# Editing a minibinder against a Deferribacter DUF3783 domain

The starting design was a helical minibinder of 63 residues, modelled against a DUF3783 domain-containing protein from Deferribacter.

Target sequence: MRTTKILVCGMGEIEFGALCKMCEKEKFDEPVIVFEGHKDLLVKDLLKFQPDVENKKATKERMILFNDMPQQEIIRFIETYKKYGFPKPLFCVVTEHNVEWSIEYLLSHLVKEREEVERYHRMRQKR

Starting design: SEREVYRALYRRLDPEEQEAYREFLRERFSEEDVERILKGGIRISALNLILEFIDERREEKAQ

Computed backbone of the complex, before any changes:
Amino acid sequence: MRTTKILVCGMGEIEFGALCKMCEKEKFDEPVIVFEGHKDLLVKDLLKFQPDVENKKATKERMILFNDMPQQEIIRFIETYKKYGFPKPLFCVVTEHNVEWSIEYLLSHLVKEREEVERYHRMRQKR
Amino acid sequence: SEREVYRALYRRLDPEEQEAYREFLRERFSEEDVERILKGGIRISALNLILEFIDERREEKAQ
């Protein structure tokens, strides 16, 4: 069974359509969208199959999750994504550890890390 | 792996940029945490962190 290489959270229909067009033009694998209704599902399961859900709202946080991609392709995607002017997401790569996490837990983890960094930075700035 | 992406981004930095990255980290973390992050003992996702540094540096050059 072929597994997904690019999972995307936090995009609406129109924006995701634009991302799909970018991926087609720039020769990346077709990305797969994750909805709020998928948030309790594990990364490993969503990489294999996207079940139909009623809640198709975008998740609160924007994330792009890479799976089974060479590092050069991941960097090329990130650079291309920024060049096309999409809003900044949290980037993440699937690991042997986070593949076992739910989407909700992974998003929460990344948000907590970003907030911790921002809090430390504000505390250390002189004004 | 995420570490491979991180290392590739770090290696793309020249020595002056690597020193600037260390200062970027010192503004945000204790000295112990900076050393750990640079050696790959990451408590916080280093990928998004080094990408933020790269973005800030490009913004500075664009002015």

The binder's first helix lay against target Gln71, Ile74, Ile75 and Val93. Its fourth helix covered target Ile78, Leu90 and Phe91, while its second helix and the following loop met Val117, His121 and Arg124. Salt bridges joined binder Arg12 to target Glu79, binder Arg43 to Glu116, and binder Asp55 to Lys82 and Lys88.

All structures and binding effects described here were computed, and none was measured. Each mutant was made from and compared with the best design so far, called the template. Edits always refer to the binder.

## 1. S1L and V5I

S1L with V5I was predicted to be severely damaging, and the mutant could not be placed reliably. Binder Ser1 had only grazed target Val93, whereas Val5, in the first helix, rested against Gln71 and Ile74. The larger isoleucine may have crowded that site, but the two edits were not separated.

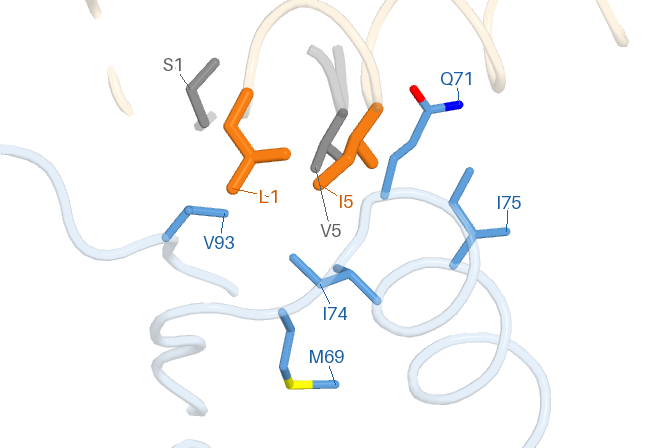
V5I and S1L near target Gln71, Ile74 and Val93, with old side chains in gray, new ones in orange and target residues in blue. Here and below, any dashes link polar atoms that lie close in one sampled model; some don't hold up in repeat predictions, and the text doesn't count them.

## 2. S1T, L9E, E27Y and L47M

The calculation strongly disfavored S1T, L9E, E27Y and L47M together and found no dependable binding mode. Binder Ser1 and Glu27 had been peripheral, but Leu9 had leaned on target Ile75 and Leu47 on Phe91. Putting a charge against the hydrophobic Ile75 was one plausible cause.

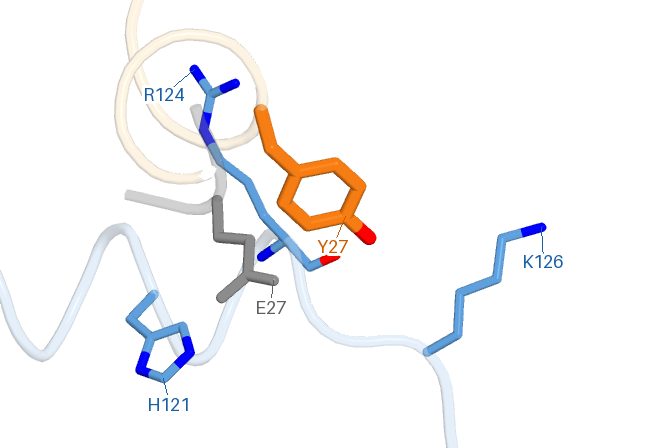
E27Y, laid onto the template's pose, near target His121, Arg124 and Lys126.

## 3. F29Y

F29Y was predicted to be tolerated, and the template was kept. In the loop after the binder's second helix, tyrosine met target Val117 just as phenylalanine had. The added hydroxyl found no partner and apparently mattered little.

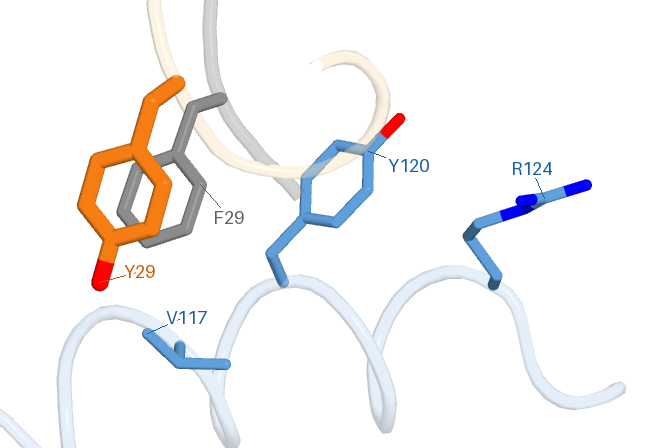
F29Y beside target Val117, Tyr120 and Arg124.

## 4. R43I

R43I was expected to hurt binding, and the mutant's position on the target became uncertain. Binder Arg43, in the loop before the fourth helix, had formed a salt bridge with target Glu116. Isoleucine is short and uncharged, so the result suggested that this acidic site needed a positive partner.

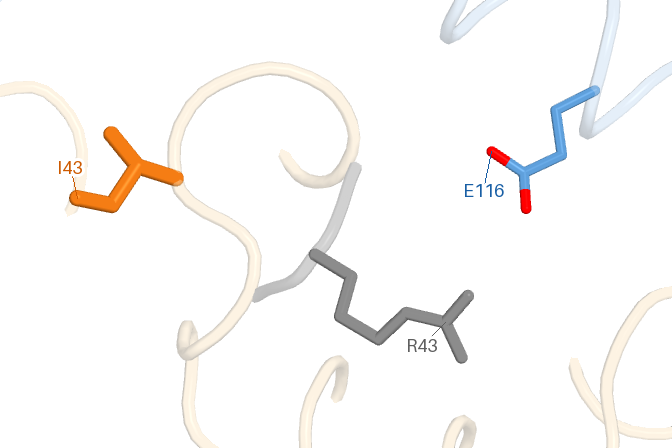
R43I, laid onto the template's pose, near target Glu116.

## 5. E2Q and R58E

E2Q with R58E was expected to help greatly, and this mutant became the template. Binder Gln2 kept the contact with target Val93 and added a hydrogen bond to its backbone, which an amide can donate and a carboxylate cannot. Binder Ile44 also gained contact with target Trp101.

In the fourth helix, binder Arg58 had only brushed target Glu79, and Glu58 had no steady partner in this model. Later models paired it with target Lys82, so the charge reversal may also have contributed. Neither edit could be credited alone.

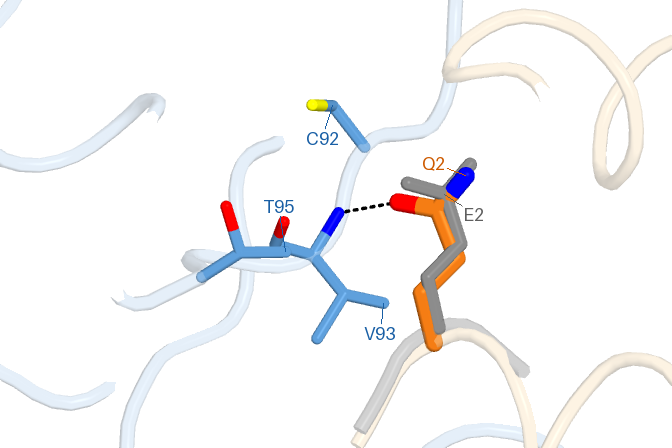
E2Q beside target Cys92, Val93 and Thr95.

## 6. E4R, E27R, L49Q and E52Q

The combination of E4R, E27R, L49Q and E52Q was predicted to be highly damaging. Binder Arg4 held target Gln71 more loosely than glutamate had, and positions 27 and 49 lost their light contacts. Binder Gln52 gained a hydrogen bond to target Lys88, but binder Arg28 left Val117 and binder Ile44 left Trp101 and His109. This broad loosening could not be traced to one edit.

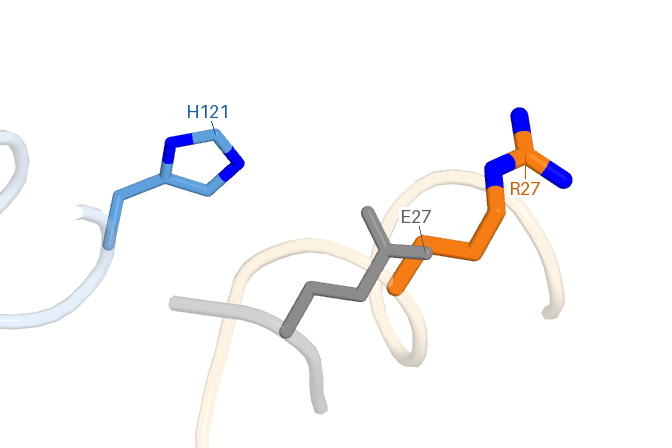
E27R near target His121.

## 7. F29L

The calculation favored F29L, which was carried into the template. Binder Phe29 had rested on target Val117, whereas Leu29 instead made a hydrogen bond through its backbone to Tyr120. Since tyrosine had changed little here, the smaller, nonaromatic side chain may have let the loop settle more comfortably.

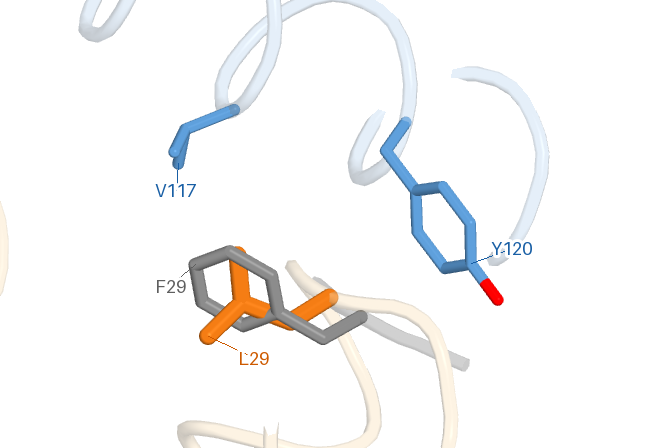
F29L beside target Val117 and Tyr120.

## 8. R26I, S30P, I44L and R57L

R26I, S30P, I44L and R57L were together predicted to be advantageous, and all four entered the template. At the start of the fourth helix, binder Ile44 had contacted target His109, Leu110 and Glu113, while Leu44 lay against Trp101 and His109. Binder Ile26 kept the backbone hydrogen bond to target Arg124, Pro30 stayed against Tyr120, and position 57 remained off the interface.

Leucine may have fitted the aromatic pair better, or proline may have stiffened the loop. The gain came although the hydrogen bonds from binder Gln2 to target Val93 and from Leu29 to Tyr120 disappeared.

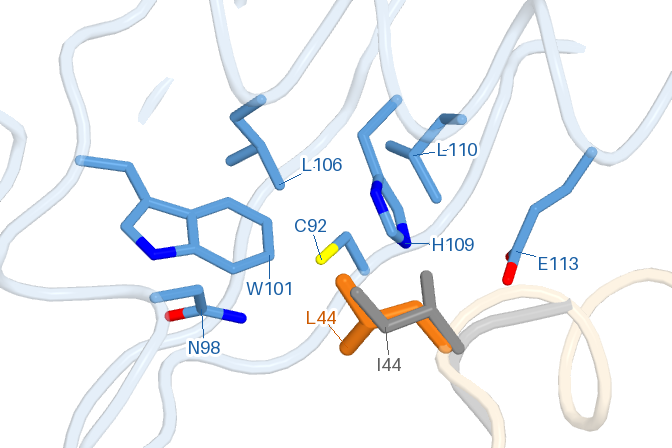
I44L among target Trp101, Leu106, His109, Leu110 and Glu113.

## 9. R28S and P30R

R28S with P30R was expected to hurt badly, and no trustworthy complex emerged. Binder Arg28, in the second helix, had stretched across target Val117 and His121, while Pro30 had sat against Tyr120. Serine was probably too short to cover the same surface, and losing proline may have relaxed the loop.

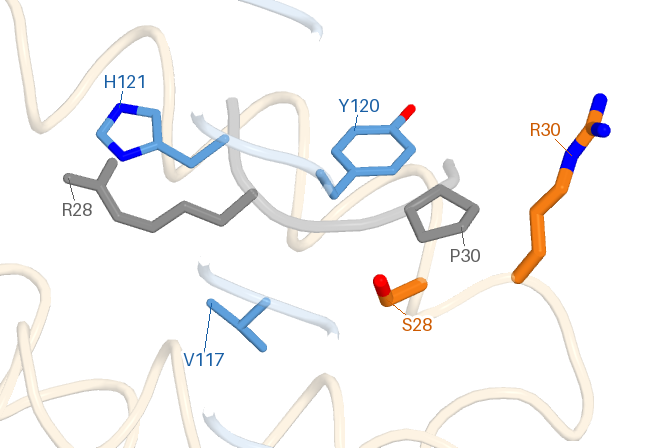
P30R and R28S, laid onto the template's pose, near target Val117, Tyr120 and His121.

## 10. L9I

L9I was predicted to make little difference and was not adopted. Binder Ile9 preserved the hydrophobic contact with target Ile75, although nearby Glu4 lost Gln71 and Val5 lost Ile75. Either branched isomer appeared adequate at this position.

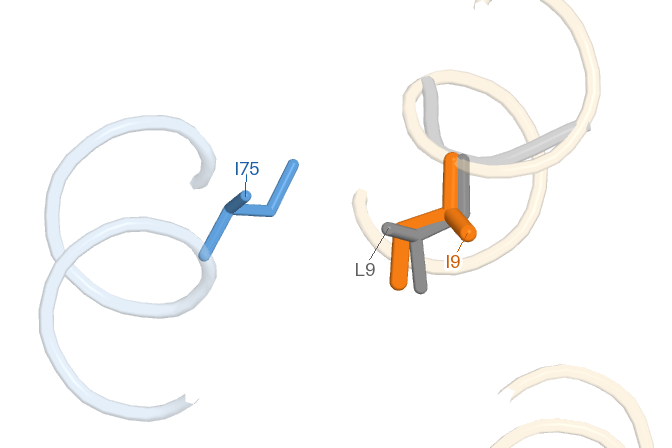
L9I beside target Ile75.

## 11. R43Y, L44F, L51F and D55S

R43Y, L44F, L51F and D55S were heavily disfavored by the calculation. Binder Tyr43 gave up arginine's salt bridges to target Glu113 and Glu116 and merely skimmed Val117. Binder Ser55 hydrogen-bonded to target Lys82 in place of aspartate's ionic links to Lys82 and Lys88.

Binder Phe44 left target Trp101 for Leu106, Leu110 and Glu113 while keeping His109, and Phe51 kept Ile78 but lost Phe91. The bulkier rings and the return of binder Gln2's hydrogen bond to Val93 apparently did not offset the lost charge pairing.

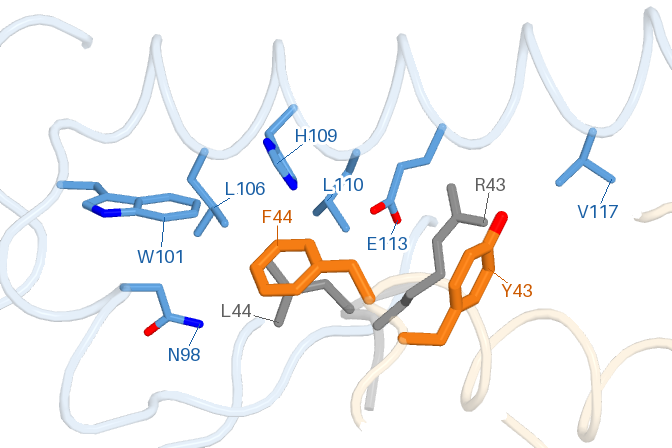
L44F and R43Y among target Trp101, His109, Leu110, Glu113 and Val117.

## 12. E27M and R28E

A large predicted loss followed E27M with R28E, and the binder's placement was unresolved. Binder Glu27 had only skirted target Tyr120, His121 and Arg124. The shorter, negative replacement for Arg28, which had covered target Val117 and His121, was therefore the likelier cause.

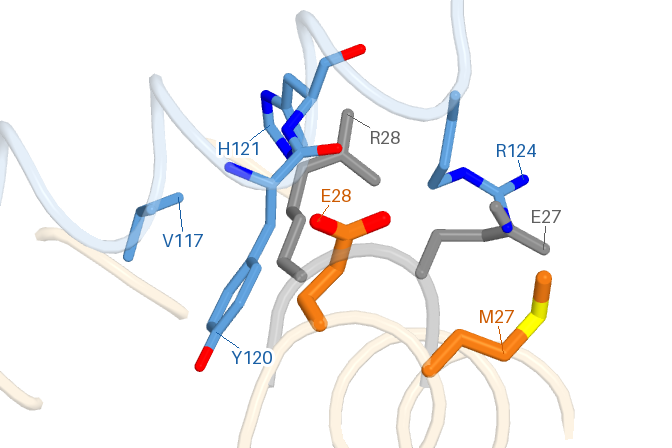
R28E and E27M, laid onto the template's pose, near target Val117, Tyr120, His121 and Arg124.

## 13. R28E, L44M, S45M and E58D

R28E, L44M, S45M and E58D were predicted to be very damaging, and the binder shifted on the target. Binder Glu28 left target Val117 and His121 and scarcely reached Tyr120, while Met44 moved from Trp101 and His109 to Cys92 and Val93. Binder Met45 touched target Glu113 and Arg114 but lacked serine's hydrogen bonds to Glu113.

Binder Asp58 kept the salt bridge to target Lys82, but Arg43 lost Glu113 and Val5 lost Ile75. Disruption around Glu113 may have helped to dislodge the binder.

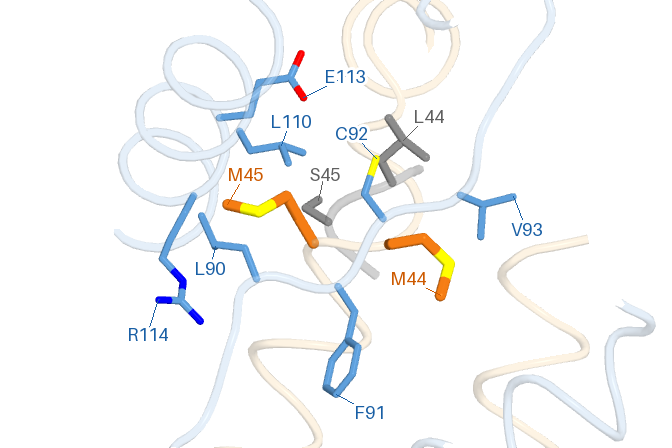
L44M and S45M near target Cys92, Val93, Glu113 and Arg114, with the template laid onto the mutant's pose.

## 14. I26W and P30I

I26W with P30I was strongly disfavored, and the calculation did not settle on a pose. Binder Ile26 had bonded to target Arg124 through its backbone, which tryptophan could in principle also do. The bulky ring or the loss of binder Pro30 beside target Tyr120 may have disturbed the loop, but the contacts did not establish a cause.

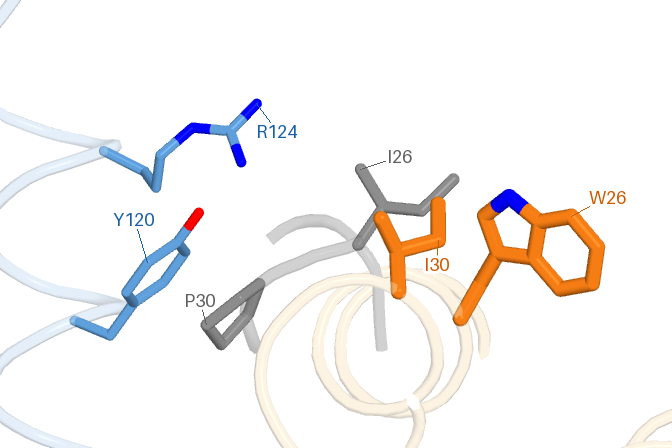
I26W and P30I, laid onto the template's pose, near target Tyr120 and Arg124.

## 15. R28T and R43Y

Combining R28T and R43Y was expected to hurt considerably. Binder Thr28 still met target Val117 but fell short of His121. Binder Tyr43 lay against target Glu113 without the salt bridges to Glu113 and Glu116. Binder Gln2 again recovered its hydrogen bond to target Val93, which evidently could not compensate.

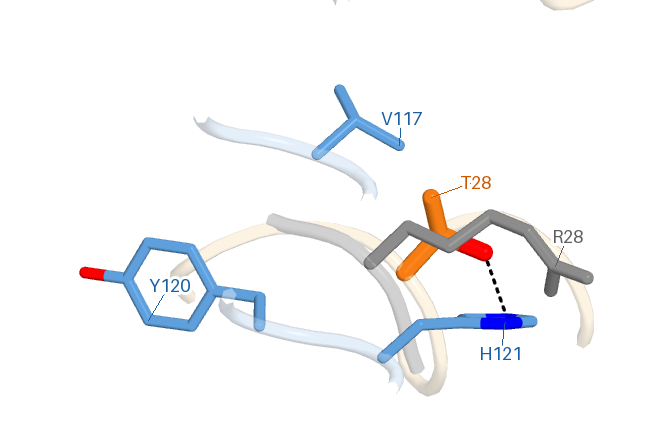
R28T near target Val117, Tyr120 and His121.

## 16. D14S, I26R, E52D and E59A

D14S, I26R, E52D and E59A were predicted to be tolerated, leaving the template in place. Binder positions 14 and 59 stayed off the interface, and Arg26 kept the backbone hydrogen bond to target Arg124. Binder Asp52 gained a salt bridge to target Lys88 and Leu44 reached Leu110, while Val5 lost Ile75. The added contacts brought no net advantage.

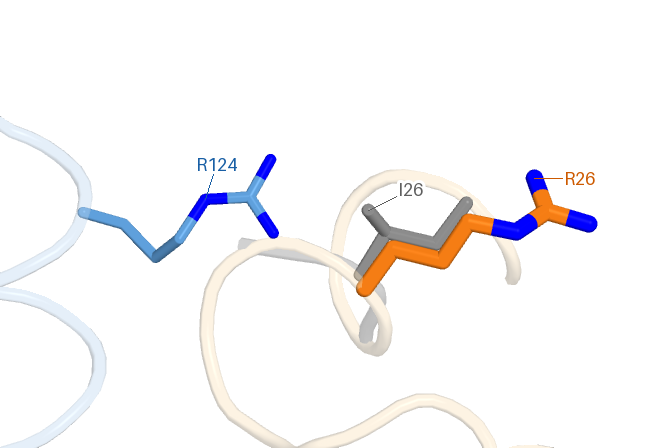
I26R beside target Arg124.

## 17. R28T, R43M, S45D and N48L

R28T, R43M, S45D and N48L together were predicted to do severe damage, leaving no credible docked structure. Besides removing binder Arg28 and Arg43, the edits put a negative charge where Ser45 had hydrogen-bonded to target Glu113. Leucine also could not reproduce the hydrogen bond from binder Asn48 to the backbone of target Phe91. Any of these changes could have contributed.

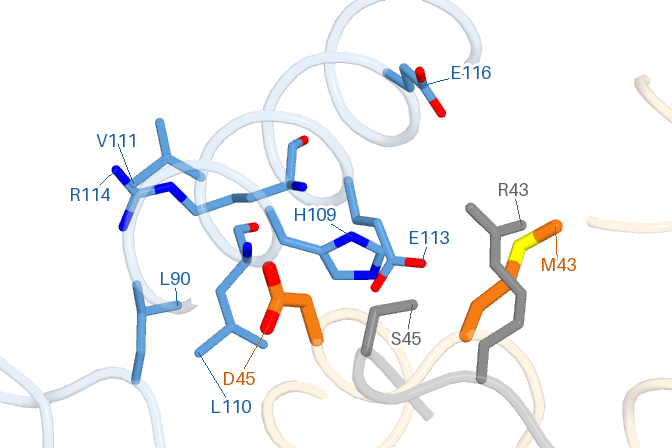
R43M and S45D, laid onto the template's pose, near target Glu113, Arg114 and Glu116.

## 18. R28Q

R28Q alone was disfavored by the calculation. Binder Gln28 retained target Val117 but lost His121, even as Leu44 gained Leu110. This isolated edit suggested that arginine's reach, and perhaps its charge, mattered, consistent with the mutants carrying serine, glutamate or threonine here.

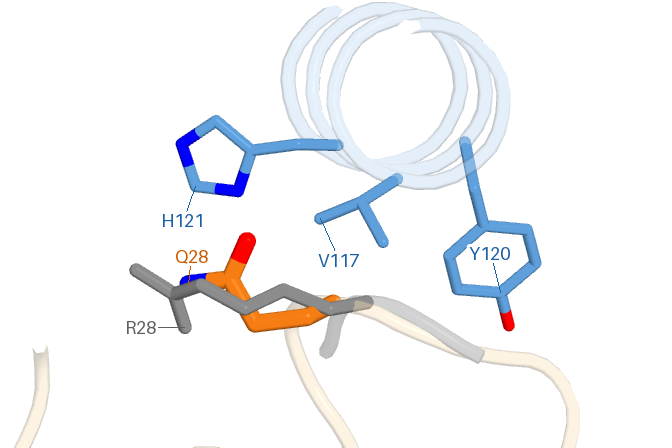
R28Q near target Val117, Tyr120 and His121.

## 19. I54M

I54M was expected neither to help nor to hurt, and it was not retained. Binder Ile54, in the fourth helix, had made only glancing contact with target Lys82, and methionine made no lasting contact. The position appeared to contribute little to the interface.

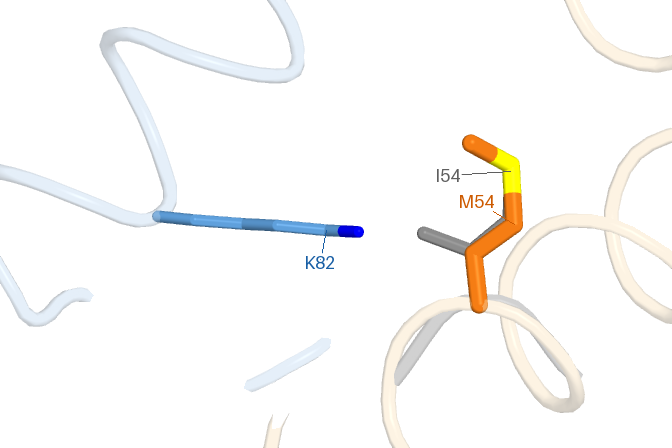
I54M near target Lys82.

## The final design

The best design was mutant 8, which carried E2Q, R26I, F29L, S30P, I44L, R57L and R58E. It was predicted to bind far better than the starting design, and its interface was modelled with confidence.

Final sequence: SQREVYRALYRRLDPEEQEAYREFLIERLPEEDVERILKGGIRLSALNLILEFIDELEEEKAQ

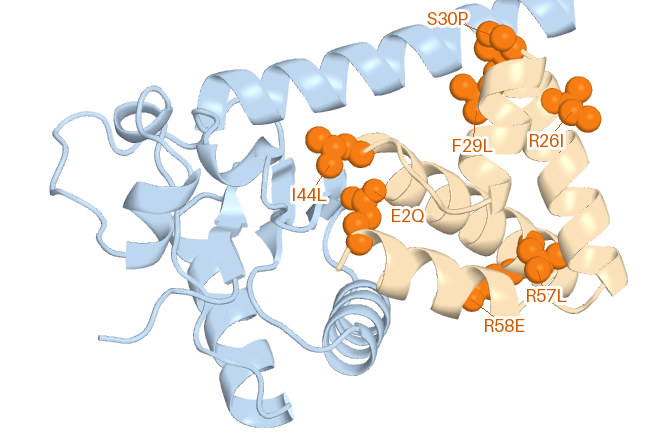
The final complex, with the target in pale blue, the binder in pale orange and side chains that differ from the start as orange spheres.

## What the predictions favor for this target

The predictions favored arginine at binder position 28, spanning target Val117 and His121, and at position 43, pairing with Glu113 and Glu116. Every mutant that replaced either fared worse, including single edits. Leucine was preferred to an aromatic ring at binder position 29.

Other preferences rested largely on combined edits or persistent contacts. Medium-sized hydrophobic side chains suited binder positions 5 and 9 near target Ile75, position 44 against Trp101 and His109, and positions 47 and 51 against Phe91. Binder Ser45 and Asn48 supplied hydrogen bonds to target Glu113 and the Phe91 backbone, while acidic residues at 55 and 58 complemented Lys82, with Asp55 also reaching Lys88. Binder Gln2 beside target Val93 and Pro30 beside Tyr120 each arrived in a favored combination.

The calculations argued against shortening either key arginine, removing the polar groups that face the target's charges, or adding bulk at several fitted sites at once. Binder positions 14, 26, 52, 54 and 59 accepted some variation, but an extra hydrogen bond or salt bridge did not by itself ensure stronger predicted binding.